# Stepwise substitutions in a minibinder against an HTH cro/C1-type protein

The target, from an HTH cro/C1-type domain-containing protein of Alphaproteobacteria: MQNKSKSQTTTNPDWLHNSHAGELLLSEFMEPLGMDAAALAKALGVSARQIQAVIDGDADMDADLDLRLARYFRMSEGFFLGLQLDYELLEAKRVLNGELDRIVPRAA

The starting minibinder, 81 residues long: SNYIISEDIFPGVVFVRMMVSDYRILLRYEPDPELSKDELRKVFQEDGKKVIEAIRKAAPDIDVELLKEAVEESIEIAVNQ

The predicted pose of the binder on its target:
Amino acid sequence: MQNKSKSQTTTNPDWLHNSHAGELLLSEFMEPLGMDAAALAKALGVSARQIQAVIDGDADMDADLDLRLARYFRMSEGFFLGLQLDYELLEAKRVLNGELDRIVPRAA
Amino acid sequence: SNYIISEDIFPGVVFVRMMVSDYRILLRYEPDPELSKDELRKVFQEDGKKVIEAIRKAAPDIDVELLKEAVEESIEIAVNQ
Repeated sequence: MQNKSKSQTTTNPDWLHNSHAGELLLSEFMEPLGMDAAALAKALGVSARQIQAVIDGDADMDADLDLRLARYFRMSEGFFLGLQLDYELLEAKRVLNGELDRIVPRAA
Repeated sequence: SNYIISEDIFPGVVFVRMMVSDYRILLRYEPDPELSKDELRKVFQEDGKKVIEAIRKAAPDIDVELLKEAVEESIEIAVNQ
């Protein structure tokens, strides 16, 4: 009964820019749980330096880290890789700046 | 339609990743397990109006009709978990 008012939908308009997967790991998982890089690194069995680099956007989210995160947070394997995939495709589109229009799609 | 939608489900949370007009949109749904599907749909539809307005302000060139379709699909995904 008292939990009816706690259903909610959230979005962060800052995510509309092309956010690195680490920014989303920080804002959507670590900060709501009060975890810093050291706490998460300890839980995952990795170095705090690696976690800090990822959340700063200086290192990529990779499969090893995705699997550790999926195990720890009890979520589907591939979620964090998907965030990184989105980032890389959108960044590549920006850099390509319309060059893909020169490629004629193969007829289906 | 011209959007791509993907979802992932955690205890108490449904994330829906959408690509609409080359904007990446991440929606976090927190369904109350004590609500019925119909009750959840109404709550998420009301929230969806606010979400759409916030996105429109941040991305004024977004295809609003496509965004509305994508949000409605994401609501059904979240409700049916």

The site takes in the target's N-terminal stretch, where Gln8 to Thr10 form a short strand paired with the binder's third strand. It continues across a helical surface, where the target's nonpolar Phe29, Phe79 and Leu90 lie among charged Glu28, Asp86 and Lys93.

Every structure here, and every gain, loss or neutral effect, is computed rather than measured. Each step makes one substitution in the working design, the best sequence so far.

## Step 1: Asp32→Phe

Carrying Asp32→Phe, the binder is predicted to bind less well than the working design. Asp32, in the loop after the third strand, rests against target Ser7 and hydrogen-bonds to it through the backbone. The variant has no reliable pose, but a large aromatic ring plausibly suits this polar stretch poorly. Asp32 stays.

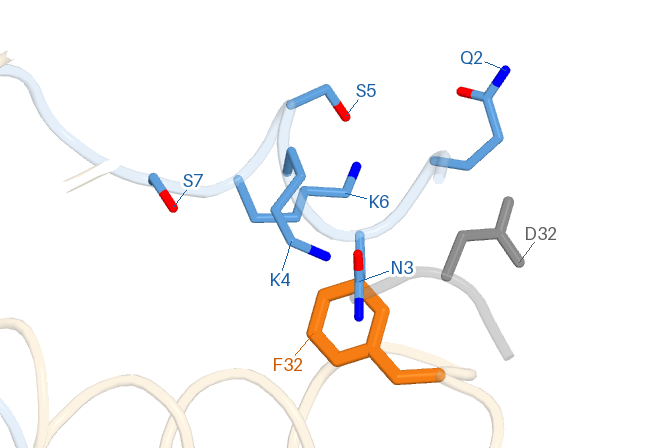
Asp32→Phe, with the old side chain in gray, the new one in orange and target Gln2 through Ser7 in blue. Throughout, dashed lines are the polar contacts of just the one model drawn; only those that persist from model to model count as bonds in the text.

## Step 2: Asp47→Gln

The sequence containing Asp47→Gln is expected to bind with about unchanged tightness. In the binder's first helix, Asp47 hydrogen-bonds to the backbone of target Thr9. The longer glutamine keeps that bond and also reaches target Ser7 and Gln8. Contacts disappear elsewhere, including binder Glu30's side-chain bond with target Gln8, which may cancel the gain. Asp47 is retained.

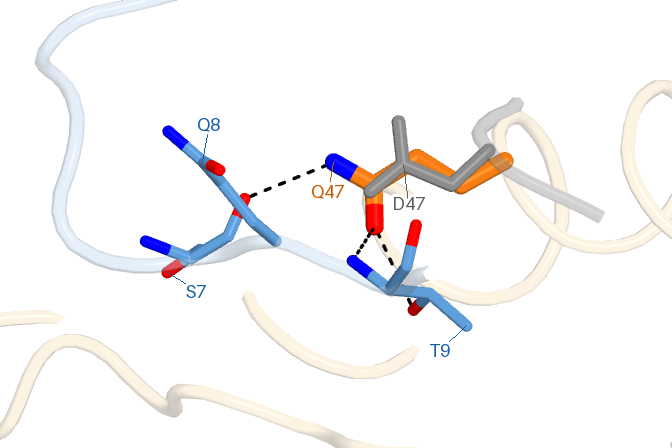
Asp47→Gln beside target Ser7, Gln8 and Thr9.

## Step 3: Leu35→Lys

The binder bearing Leu35→Lys is modelled to engage the target less tightly than the working design does. This loop leucine only grazes target Ser7, and the variant cannot be placed with confidence, so contacts do not explain the loss. Leu35 may support the binder's own fold, and it remains.

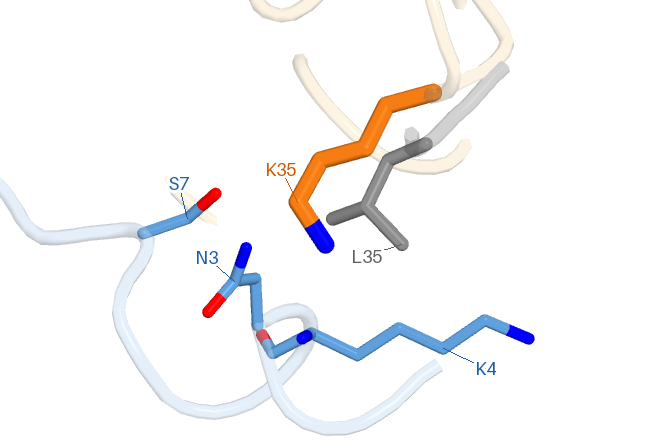
Leu35→Lys, overlaid on the earlier pose, near target Asn3, Lys4 and Ser7.

## Step 4: Asp8→Leu

Introduced into the binder, Asp8→Leu compromises the predicted affinity. From the first strand, Asp8 hydrogen-bonds to both the backbone and side chain of target Ser76 and lies against target Phe79. Leucine is similar in shape, but its side chain cannot form hydrogen bonds, which may be why no dependable pose emerges. Asp8 is kept.

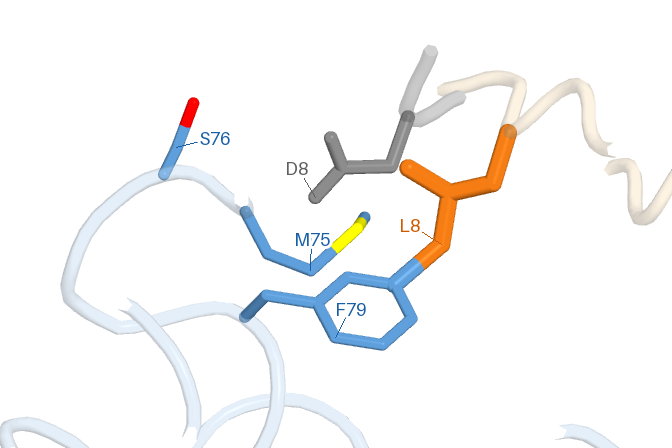
Asp8→Leu with target Met75, Ser76 and Phe79.

## Step 5: Phe44→Asn

Carrying Phe44→Asn, the binder is impaired in computed binding. Phe44, in the first helix, makes only glancing contact with target Ser7 through Thr9, and the variant's placement is uncertain. Replacing a large ring with a small polar amide may loosen the packing that positions this helix. Phe44 stays.

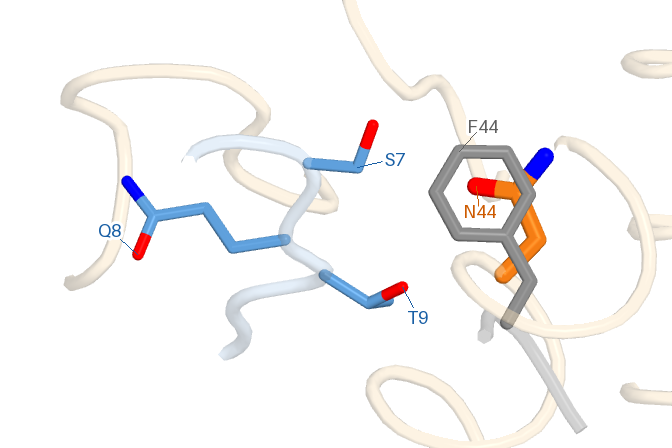
Asn in place of Phe44, overlaid on the earlier pose, near target Ser7, Gln8 and Thr9.

## Step 6: Arg24→Pro

The sequence containing Arg24→Pro is predicted to bind the target more tightly. Arg24, in the third strand, forms a salt bridge with target Asp86 and a hydrogen bond to the backbone of target Ser19. Proline gives up both and sits against target Asp86 and Leu90. Binder Met19 loses touch with that leucine, and the salt bridge from binder Asp22 to target Lys93 also goes.

A compact, rigid ring may be worth more here than polar bonds that compete with water and immobilize a long side chain. Pro24 enters the working design.

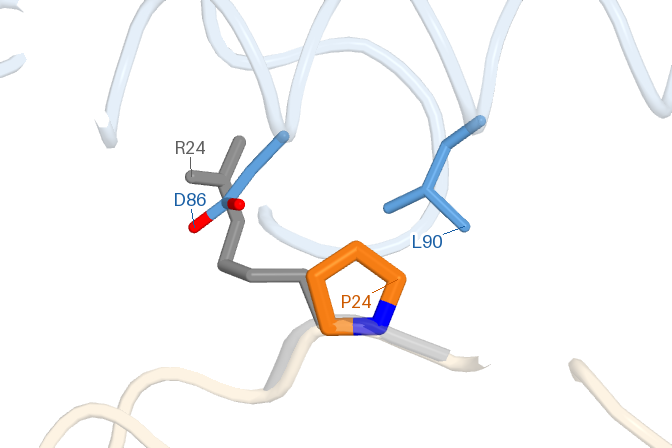
Arg24→Pro, with the old binder overlaid on the new pose, beside target Asp86 and Leu90.

## Step 7: Pro11→Glu

The binder bearing Pro11→Glu is expected to engage the target more tightly than the working design does. Pro11, in the loop between the first two strands, has no lasting target contact, whereas glutamate leans on target Leu33. No salt bridge appears, so the benefit may come from the side chain's carbon stem or a less constrained loop. Glu11 is carried forward.

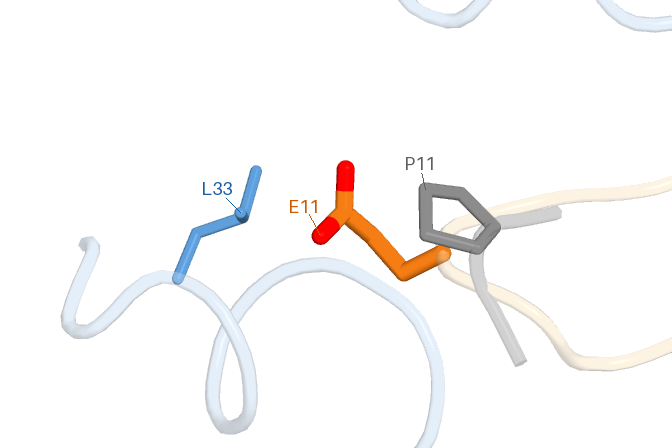
Pro11→Glu next to target Leu33.

## Step 8: Leu26→His

Introduced into the binder, Leu26→His lowers the computed affinity. In the working design, this third-strand leucine lightly brushes target Leu24, Phe79 and Leu83. Histidine contacts target Leu83 and hydrogen-bonds to Asp86, while binder Arg17 loses target Phe79. Placing a polar ring among nonpolar neighbors probably costs more than the new bond returns. Leu26 remains.

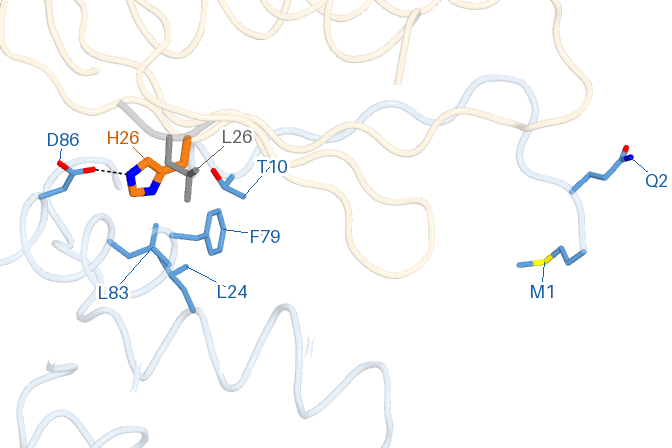
Leu26→His among target residues including Leu24, Phe79, Leu83 and Asp86.

## Step 9: Ile25→Leu

Carrying Ile25→Leu, the binder is essentially unchanged in predicted binding. Ile25, in the third strand, has no consistent target partner at this stage. Leucine reaches target Met1, but a contact with a presumably mobile chain end may be worth little. Ile25 is retained.

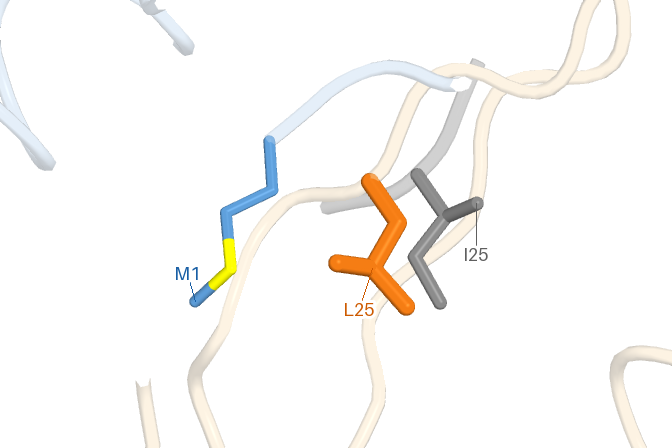
Ile25→Leu with target Met1.

## Step 10: Leu26→Val

The sequence containing Leu26→Val is modelled to bind more loosely. Valine contacts target Trp15, and its backbone hydrogen-bonds to target Thr11, so the new contacts do not account for the decline. The shorter side chain may fill less of the nonpolar space by target Leu24, Phe79 and Leu83. Leu26 stays.

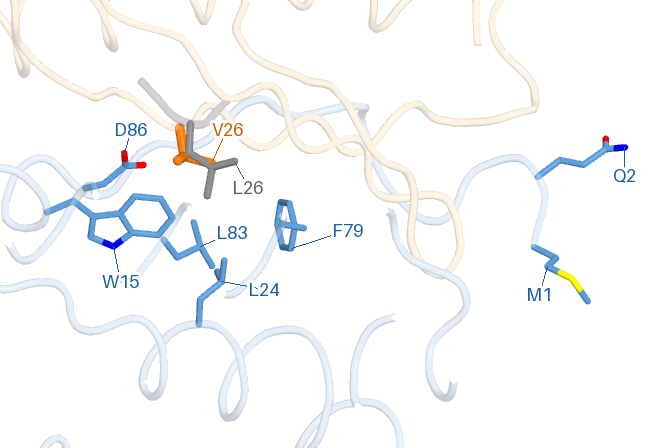
Leu26→Val among target residues including Trp15, Leu24, Phe79 and Leu83.

## Step 11: Phe10→Glu

The binder bearing Phe10→Glu is predicted to engage the target far less tightly than the working design does. Phe10 projects from the first strand onto target Phe29, Leu33 and Phe73. With glutamate, no trustworthy pose is found, probably because it removes aromatic packing and brings a charge to a hydrophobic patch. Phe10 is kept.

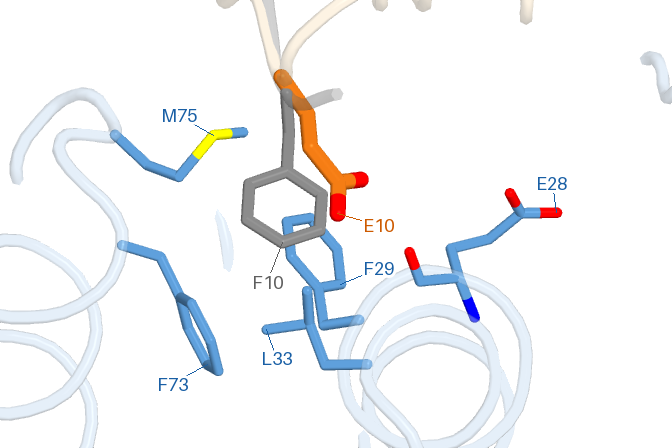
Phe10→Glu, overlaid on the earlier pose, with target Glu28, Phe29, Leu33, Phe73 and Met75.

## Step 12: Lys50→Leu

Introduced into the binder, Lys50→Leu roughly conserves the expected affinity. Neither residue holds a target contact from this first-helix position, which likely explains why removing the charge matters so little. Lys50 remains.

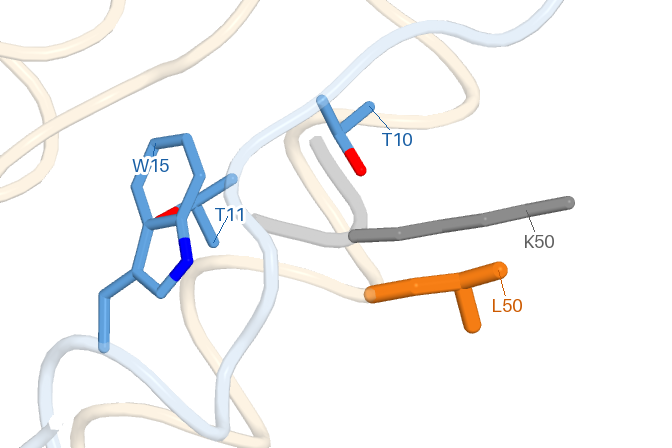
Lys50→Leu with target Thr10, Thr11 and Trp15.

## Step 13: Asp22→Gly

Carrying Asp22→Gly, the binder is improved in predicted binding. Both residues merely skim target Lys93, so the contacts offer no explanation. Glycine tolerates unusual backbone angles and may relax the turn leading into the third strand and Pro24. Gly22 joins the working design.

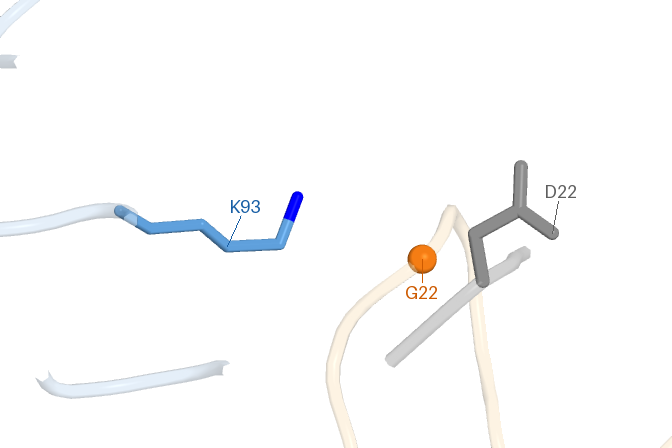
Asp22→Gly near target Lys93.

## Step 14: Phe15→Met

The sequence containing Phe15→Met is computed to bind far more loosely. Phe15, in the second strand, nestles against target Glu28, Phe29 and Phe79. Methionine still meets both rings but loses Glu28. Hydrophobicity alone seems insufficient here, since a flexible chain cannot reproduce a broad, flat aromatic face. Phe15 stays.

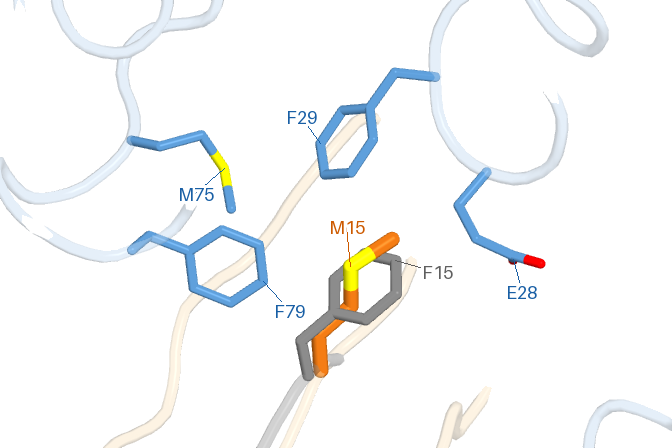
Phe15→Met with target Glu28, Phe29, Met75 and Phe79.

## Step 15: Tyr29→His

The binder bearing Tyr29→His is expected to engage the target much less tightly than the working design does. Tyr29, in the third strand, lies against target Thr9. Histidine keeps that contact and adds a hydrogen bond, while binder Arg28 stops packing against target Glu28. These changes hardly explain so large a loss, though the bigger ring may brace the paired strands. Tyr29 is retained.

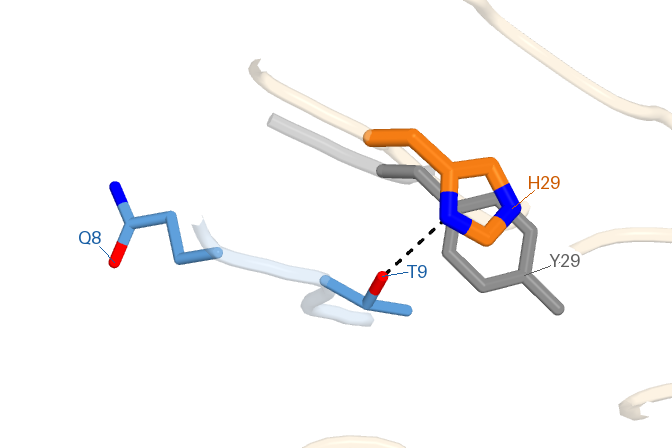
Tyr29→His beside target Gln8 and Thr9.

## Step 16: Asp32→His

Introduced into the binder, Asp32→His leaves the predicted affinity about the same. Asp32 now touches target Ser5 and retains its backbone bond to Ser7. Histidine instead meets target Gln8 as the pose shifts. Its polar ring may suit these surroundings better than phenylalanine does. Asp32 remains.

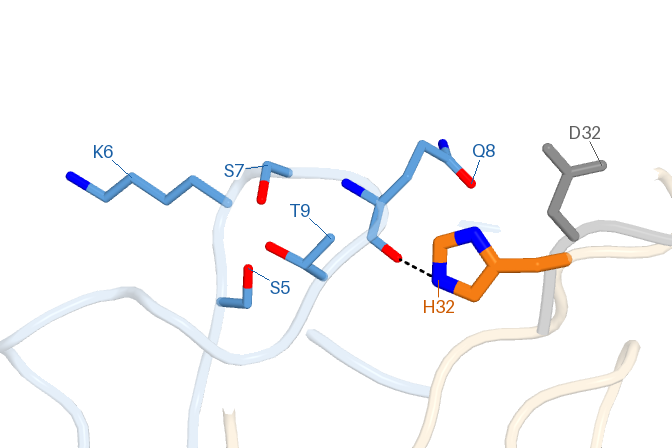
Asp32→His alongside target Ser5 through Thr9.

## The resulting design: Pro11→Glu + Asp22→Gly + Arg24→Pro

The best design of the series has a confidently modelled interface and is predicted to bind far better than the starting one.

Its sequence: SNYIISEDIFEGVVFVRMMVSGYPILLRYEPDPELSKDELRKVFQEDGKKVIEAIRKAAPDIDVELLKEAVEESIEIAVNQ

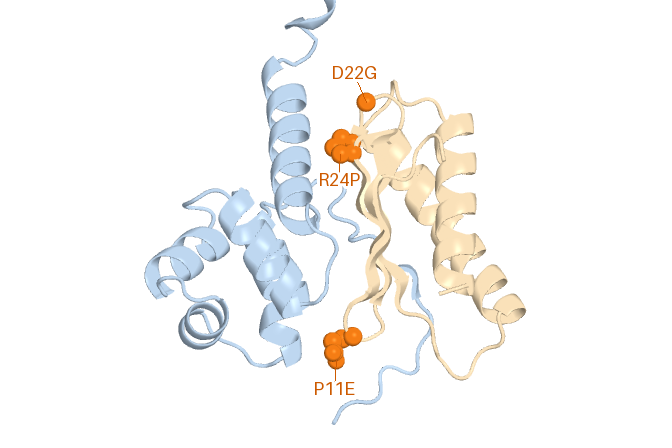
The whole complex, with the target in pale blue, the binder in pale orange and Pro11→Glu + Asp22→Gly + Arg24→Pro as orange spheres.

## What this target wants from a binder

On the helical surface, the predictions favor aromatic rings at binder positions 10 and 15, covering the patch around target Phe29, and a hydrogen-bonding aspartate at 8 for target Ser76. Leucine is preferred at binder position 26. Binder Arg17 and Arg28 form salt bridges with target Asp86 and Glu28 respectively, although no step tests them.

Along the target's N-terminal strand, the modelled interface relies on backbone pairing by binder Arg28 and Glu30. Nearby, the predictions favor the binder's bulky Tyr29, Leu35 and Phe44, and allow some choice of polar side chain at 32 and 47. In and beside the binder's turns, they favor glutamate at 11, glycine at 22 and compact proline at 24.

They argue against a charge at binder position 10, a flexible chain at 15, a smaller ring at 29 and a greasy side chain at 8 or 32. An added hydrogen bond is a poor guide by itself, since variants at 26 and 29 gain one and are still predicted to bind more weakly.